Side-chain changes in a nanobody against a YbaB/EbfC family protein

The target is a YbaB/EbfC DNA-binding family protein from Pseudonocardiaceae: MAADESMRQVEDAVELAVRRDEQFTEARRQIDALTATERSPGGAMEVTVGSDGNVLDVRCTDQINTLSPREIADTVRSCVQRAQAGIAREVERILRATAPGDPLTEHLVANAHQAFPAPAPDEPAPEVQTSAPGRRRIGGPGNDGDDPDDDWNGRPVLSRTPR

The starting binder is a nanobody (VHH): QVQLVESGGGLVQPGGSLRLSCAASGRLFGLLGDIVMAWFRQAPGQGLEAVATIRDMDGSTYYADSVKGRFTISRDNSKNTLYLQMNSLRAEDTAVYYCAAFDVLWRRTDYWGQGTLVTVSS

Computed backbone of the complex, before any changes:
Amino acid sequence: MAADESMRQVEDAVELAVRRDEQFTEARRQIDALTATERSPGGAMEVTVGSDGNVLDVRCTDQINTLSPREIADTVRSCVQRAQAGIAREVERILRATAPGDPLTEHLVANAHQAFPAPAPDEPAPEVQTSAPGRRRIGGPGNDGDDPDDDWNGRPVLSRTPR
Amino acid sequence: QVQLVESGGGLVQPGGSLRLSCAASGRLFGLLGDIVMAWFRQAPGQGLEAVATIRDMDGSTYYADSVKGRFTISRDNSKNTLYLQMNSLRAEDTAVYYCAAFDVLWRRTDYWGQGTLVTVSS
């Protein structure tokens, strides 16, 4: 009973601006089923991510043996990032087909690209000097401006659970 | 599954201040969440009281009358951490404070923290 009372209190507190919308039910089903697979150049690695960006599978070929540890690390990061960006693009397509022009659609699309920013264009900025941060990517509606206090921005390499 | 973890509770004198934090261990409700995060409290022998809420979509807030003007709910830009700044604390603010997250687009299962105790006493 305490949980039911707590739920009611929350619903009362948020009714002021709550929007409930069954039109997003099919979009949710489509998005929950998304996967994206990316291969490294040269074919050393293949990464599959799910709709929440979780790494679902990593496969390597014998070509991995031609890569240094640094190259392996860069390859993993790049494959995951590209696969996740593919998820965000598909999420955007589905949401815009579902409810074009809806403020909730724009909010959810922004969240997807913030969570899974597109990789920088072909030429990352060559920041020499100083604590050269990781490359700033032009697709950076993502977490590039995050405060470091929590450094917890919703883009871990592995998410806990797809839904 | 995502978990919410509160911190920042403790013993404080009347008139003092505390800041509660609530960290989410991952993404709440996937990519389709219309999320409200909230602080609740439960004083000894009392039911749960909704203290403050904030909606992710537009930042709108709600405060219980008992805390309005004294407490401020906020989130950081990453949206994975929720705060409650509590000023001008009174003895009646003594309670276990819970962080919670709700998806108001659907009635999906809520997330709740385990609670953090705030004691206001001389």

The site on the target is mostly helical. It combines an N-terminal stretch, from A3 to I31, with helical residues between I87 and A115 and the loop residues S51 and F116. Numbering is sequential along each chain and follows no antibody scheme. All structures and outcomes here are computed, and none has been confirmed by experiment. Each variant is built on the current lead and compared with it, beginning with the starting design, which has no reliably modelled position on the target.

1. What does F102T do in the binder's CDR3? It is predicted to be harmful. An aromatic ring gives way to a small polar side chain, which may remove useful hydrophobic surface, but neither design docks clearly enough to show a lost contact.

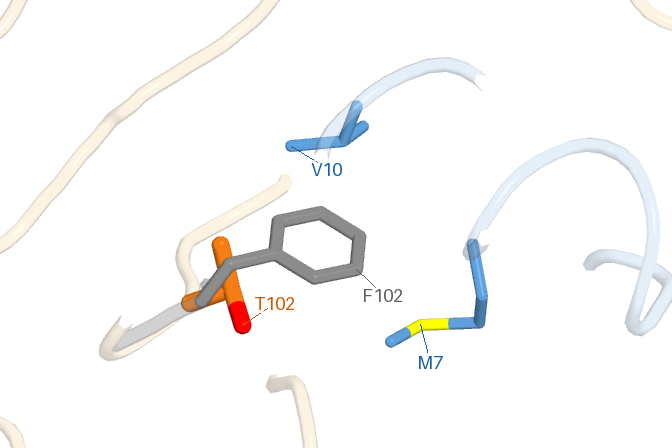
F102T near target M7 and V10, with the old side chain in gray, the new one in orange and target residues in blue. Each close-up shows one of several predicted models, with close polar atoms joined by dashes; the text follows the consensus of the predictions, so the two can differ.

2. How does reversing a CDR3 charge with R108E affect the design? The variant ranks about level with the start and is not kept. The binder's placement is uncertain with either charge, so no partner can be assigned to this position.

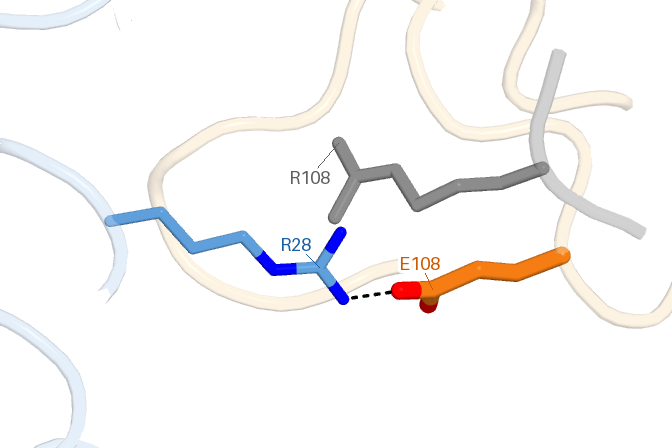
R108E beside target R28.

3. What follows from R27Y/W106L, in CDR1 and CDR3? The pair is computed to be unfavorable. One change removes a positive charge and the other replaces a large aromatic group, but without a dependable complex or separate variants, the blame cannot be divided.

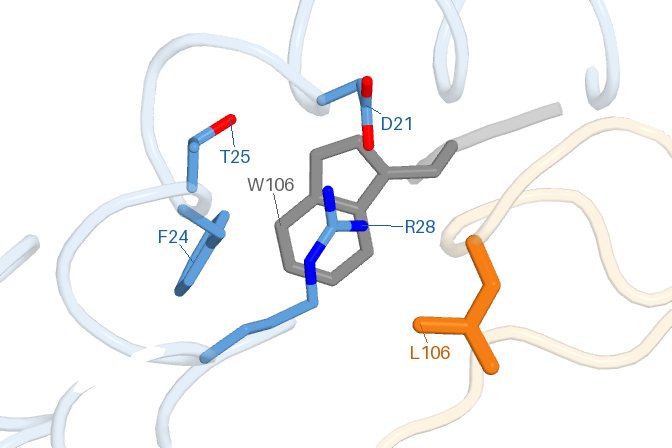
W106L with target D21, F24, T25 and R28.

4. Does the CDR3 isomer swap L105I matter? Yes, the variant is predicted to bind more weakly. Isoleucine branches closer to the backbone and might constrain the loop differently, though there are no trustworthy contacts to confirm this.

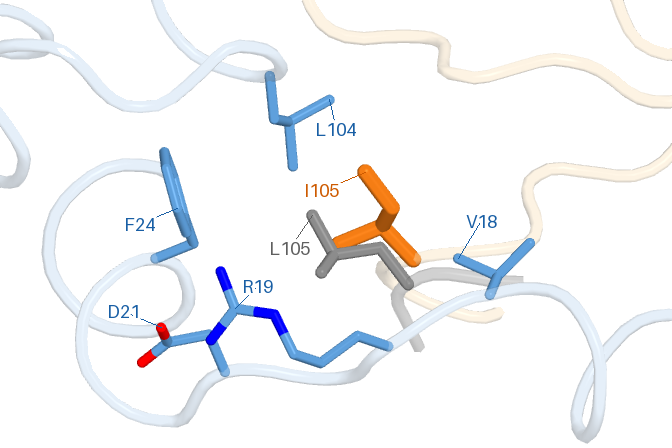
L105I among target V18, R19, D21, F24 and L104.

5. How does M57F fare in CDR2? It is predicted to be harmless but brings no gain, so methionine stays. Neither the flexible chain nor the rigid ring gives the binder a well-defined position.

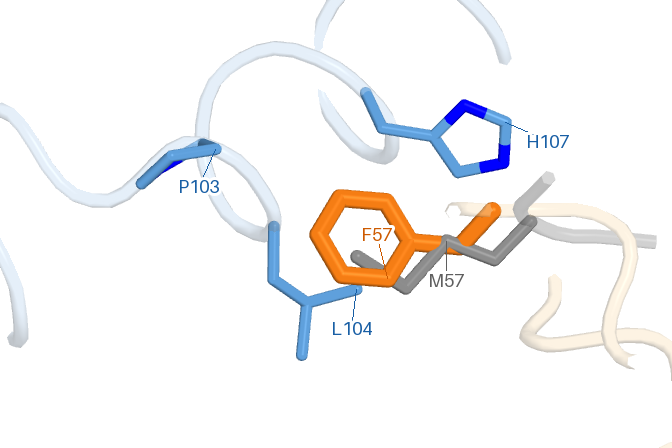
M57F near target P103, L104 and H107.

6. What about the neighboring change, D56S? This variant ranks lower. Serine keeps the position small and polar while removing its charge, and the models are too uncertain to say why that costs anything.

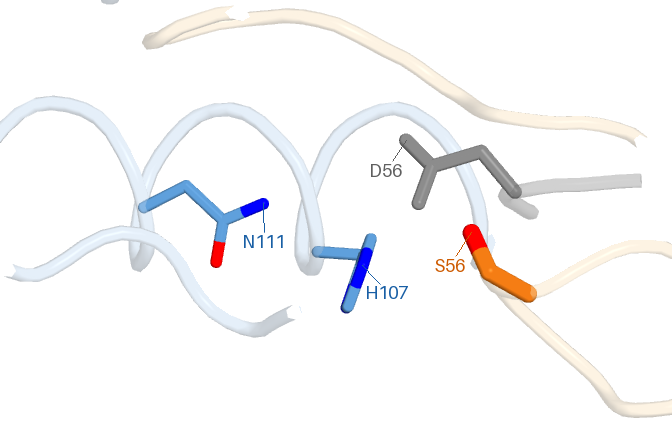
D56S with target H107 and N111.

7. What is the effect of R107M in CDR3? Weaker binding is predicted. Methionine retains much of arginine's reach but cannot form a salt bridge, a possible cause that these unsettled complexes cannot establish.

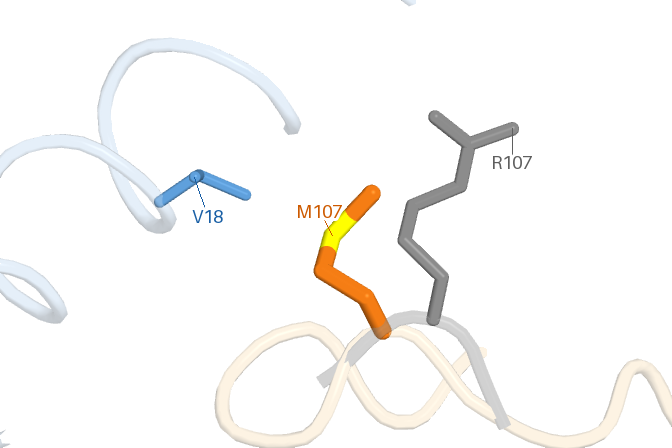
R107M near target V18, with the old binder laid onto the new pose.

8. How does G26F/D110G, spanning CDR1 and CDR3, compare? It ranks lower, leaving the start as the current lead. Removing one glycine and introducing another could alter the flexibility of both loops, but no reliable contacts explain the result.

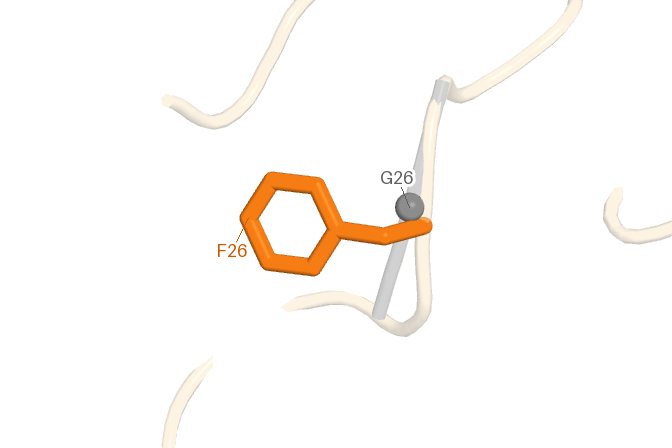
G26F, with the old binder laid onto the new pose and no target residue close enough to draw.

9. What happens with G33A/R108E, also in CDR1 and CDR3? The variant is predicted to bind far more tightly and becomes the current lead. The binder now takes a well-defined position, in which its E108 forms a salt bridge with target R28 and its A33 grazes target H107 and L108. Since R108E alone makes little difference in variant 2, G33A appears necessary, whether it acts by itself or together with the new charge. Alanine may restrict CDR1 to a shape that fits the site and allows the salt bridge to form.

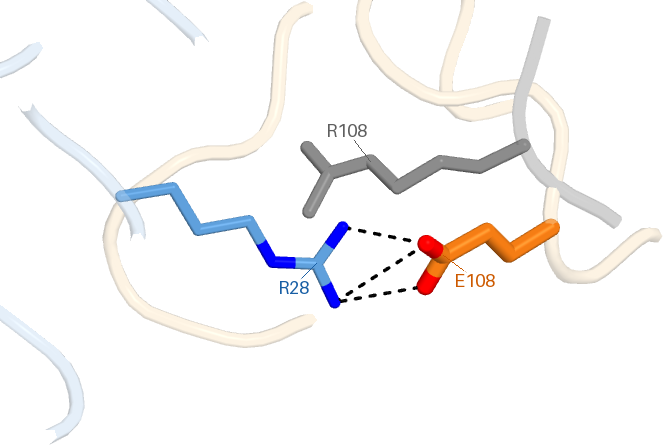
R108E alongside target R28.

10. On this background, what does R107S do? It is computed to be unfavorable. Binder R107 lies against target M7, E11 and V18 and forms a salt bridge with E11, whereas serine only brushes M7. The binder also shifts, and its L48 loses target M1. Arginine's reach and charge seem to outweigh the drawback of sitting near the positive target R20, a reading consistent with variant 7.

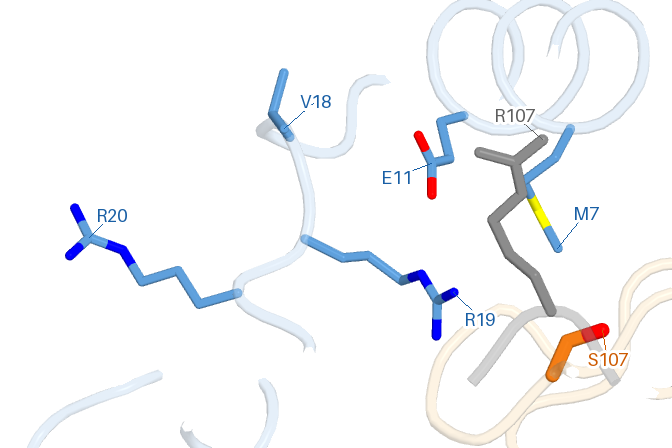
R107S with target M7, E11, V18, R19 and R20.

11. How does the interface respond to L105F? The change is predicted to be very harmful. Binder L105 rests against target L104, and phenylalanine reaches target F24 and L108 as well. However, the binder moves: its L31 gains target A115, but its L32 loses target R28, I31 and L95. The larger ring appears to gain local contact at the expense of more valuable CDR1 packing.

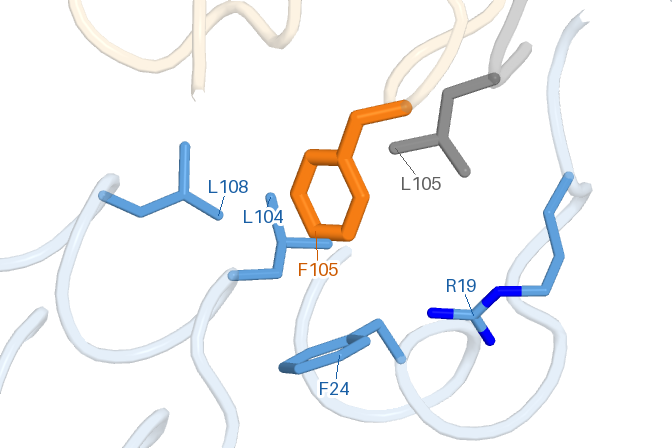
L105F among target R19, F24, L104 and L108.

12. Where does the CDR3 pair L105I/D110N rank? It ranks far lower, and the complex is no longer well defined. In the current lead, binder L105 touches target L104, while binder D110 has no consistent partner. The loss with L105I in variant 4 makes isoleucine a suspect, but D110N may also contribute.

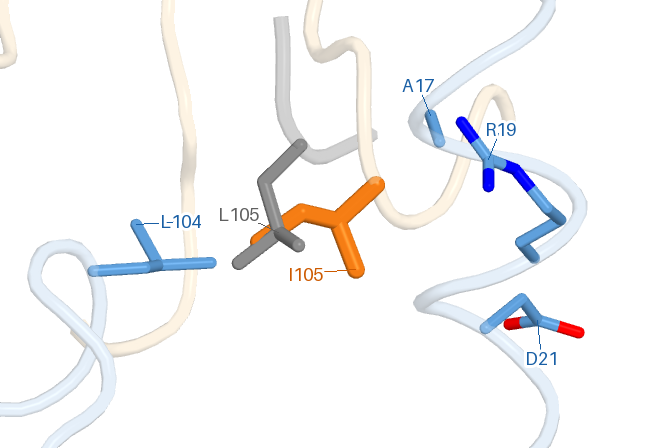
L105I near target A17, R19, D21 and L104.

13. What comes of Y62N in CDR2? The variant is predicted to bind more weakly. Tyrosine leans on target A13, while the smaller, more polar asparagine makes no lasting contact. As the binder shifts, its L48 loses packing with target M1 and a backbone hydrogen bond to target Q9, and its F102 leaves target M7. The ring probably helps seat the nanobody along the target's N-terminal helix.

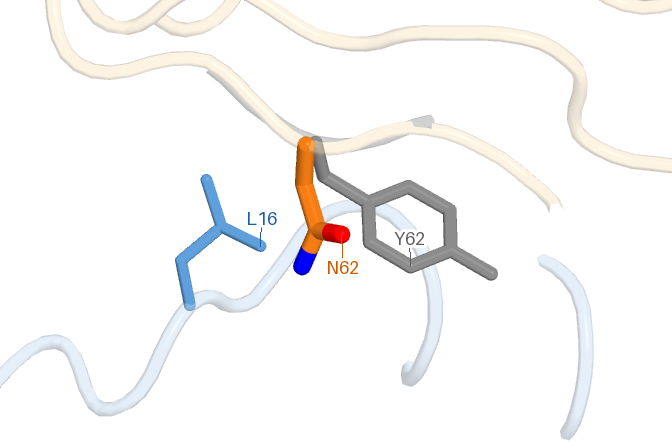
Y62N near target L16, with the old binder laid onto the new pose.

14. What does D34Y do in CDR1? It is computed to be strongly unfavorable. Aspartate sits against target L104, and with tyrosine the binder cannot be placed reliably. An aromatic ring might seem a natural neighbor for leucine, but it may be too bulky here, or the lost negative charge may matter.

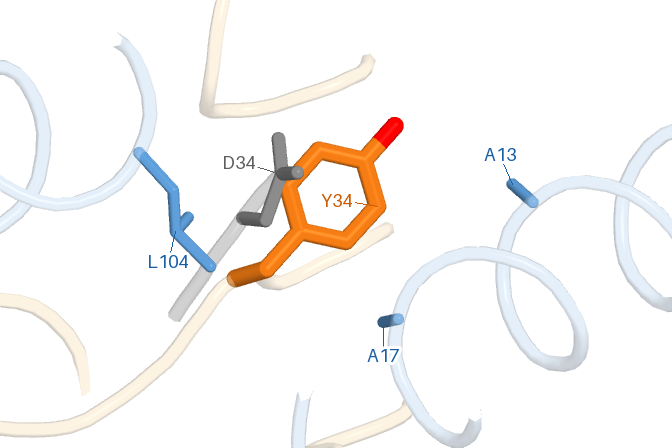
D34Y with target A13, A17 and L104.

15. How does W106F fare in CDR3? It ranks higher and is carried forward. Tryptophan contacts target F24, T25 and R28, and phenylalanine keeps F24 and R28 while trading T25 for D21. The binder adjusts so that its L105 also reaches target F24, although its L32 and L48 lose target L95 and M1, respectively. The smaller ring may let CDR3 settle more closely around target F24 while preserving aromatic packing.

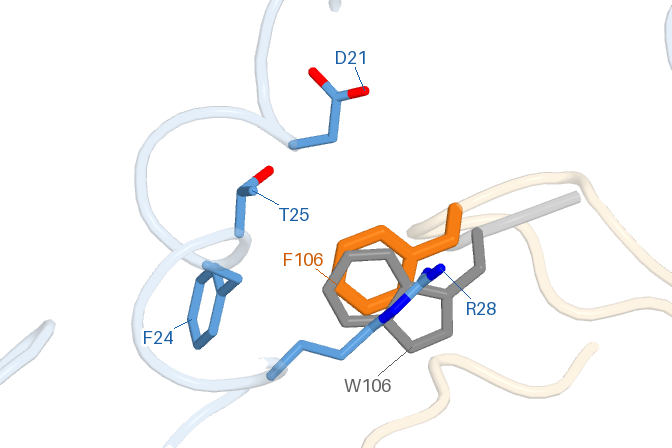
W106F beside target D21, F24, T25 and R28.

16. What is the result of R55F/D110S, in CDR2 and CDR3? Much weaker binding is predicted, and the binder's placement becomes uncertain. Beforehand, binder R55 lies near the like-charged target R20, and binder D110 only skims target A3. Removing a repulsion would be expected to help, so these contacts do not explain the loss, and either change could be responsible.

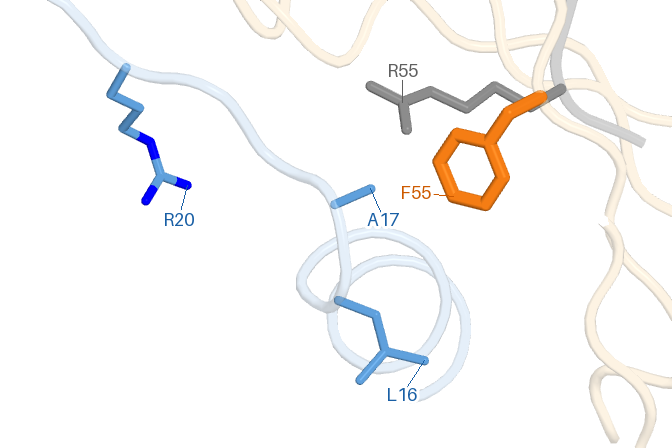
R55F near target L16, A17 and R20.

17. How does L31Y affect CDR1's part of the interface? It is predicted to be helpful and joins the current lead. Leucine touches target A112 and F116. Tyrosine keeps both and extends to target I31, V91, N111 and A115, with a hydrogen bond to the backbone of target S51 and a backbone hydrogen bond with target N111. A ring with a polar tip seems well suited to this largely hydrophobic pocket, where the backbone offers the hydroxyl a partner. Elsewhere, binder L32 regains target L95 and binder R55 is no longer close to target R20. The gain comes despite losing the salt bridge from binder D34 to target R20 and the hydrogen bond from binder D56 to target H107.

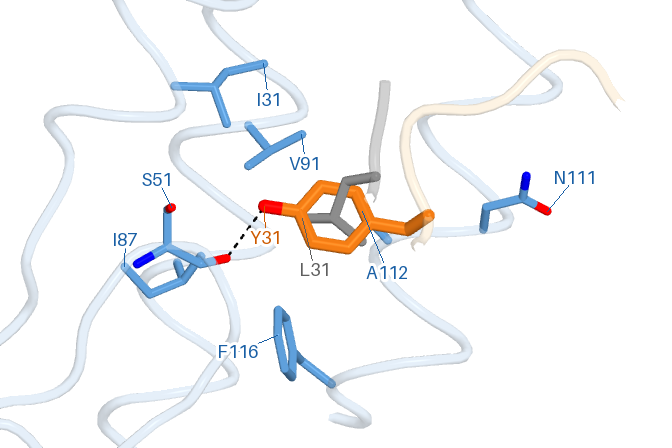
L31Y among target I31, S51, I87, V91, N111, A112 and F116.

18. Does lengthening a CDR2 side chain with D56E make a difference? The change is computed to be about neutral and is not kept. Aspartate makes only glancing contact with target H107, while glutamate lies more fully against it and the binder shifts. The added contact apparently brings no net benefit.

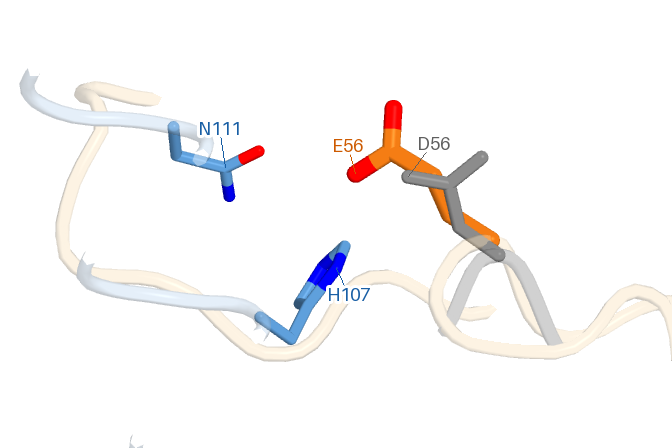
D56E beside target H107 and N111.

The best design overall is variant 17, which carries L31Y/G33A/W106F/R108E, ranks far higher than the start and has a confidently modelled interface.

Its sequence is: QVQLVESGGGLVQPGGSLRLSCAASGRLFGYLADIVMAWFRQAPGQGLEAVATIRDMDGSTYYADSVKGRFTISRDNSKNTLYLQMNSLRAEDTAVYYCAAFDVLFRETDYWGQGTLVTVSS

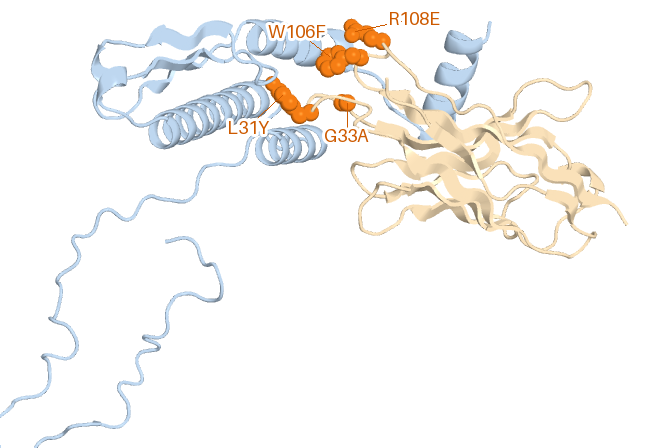
The whole final complex, with the target in pale blue, the binder in pale orange and the side chains that differ from the start as orange spheres.

The predictions favor a binder that covers the target's hydrophobic helical surfaces with well-fitted side chains and pairs with nearby charges. In CDR1, they favor tyrosine at 31 for packing and hydrogen bonding, with L32 against target R28, I31 and L95, and aspartate over tyrosine at 34. Alanine at 33 is favored in combination with glutamate at 108, which pairs with target R28. The rest of CDR3 supplies F102 against the target's N-terminal helix, L105 and F106 around target F24, and the long, positive R107 opposite target E11. Binder Y62, V36 and the framework residues F40, L48, A50 and W112 also line that helix, while binder M57 covers target P103, L104 and H107.

The models argue against small polar replacements at binder positions 62, 102 and 107, against losing the charge at 107, and against either isoleucine or phenylalanine at 105. Binder D110 is safest left alone, though it is only ever changed alongside another residue. More local contact is not enough by itself: a larger side chain appears to help only when it suits its pocket and leaves the neighboring packing in place.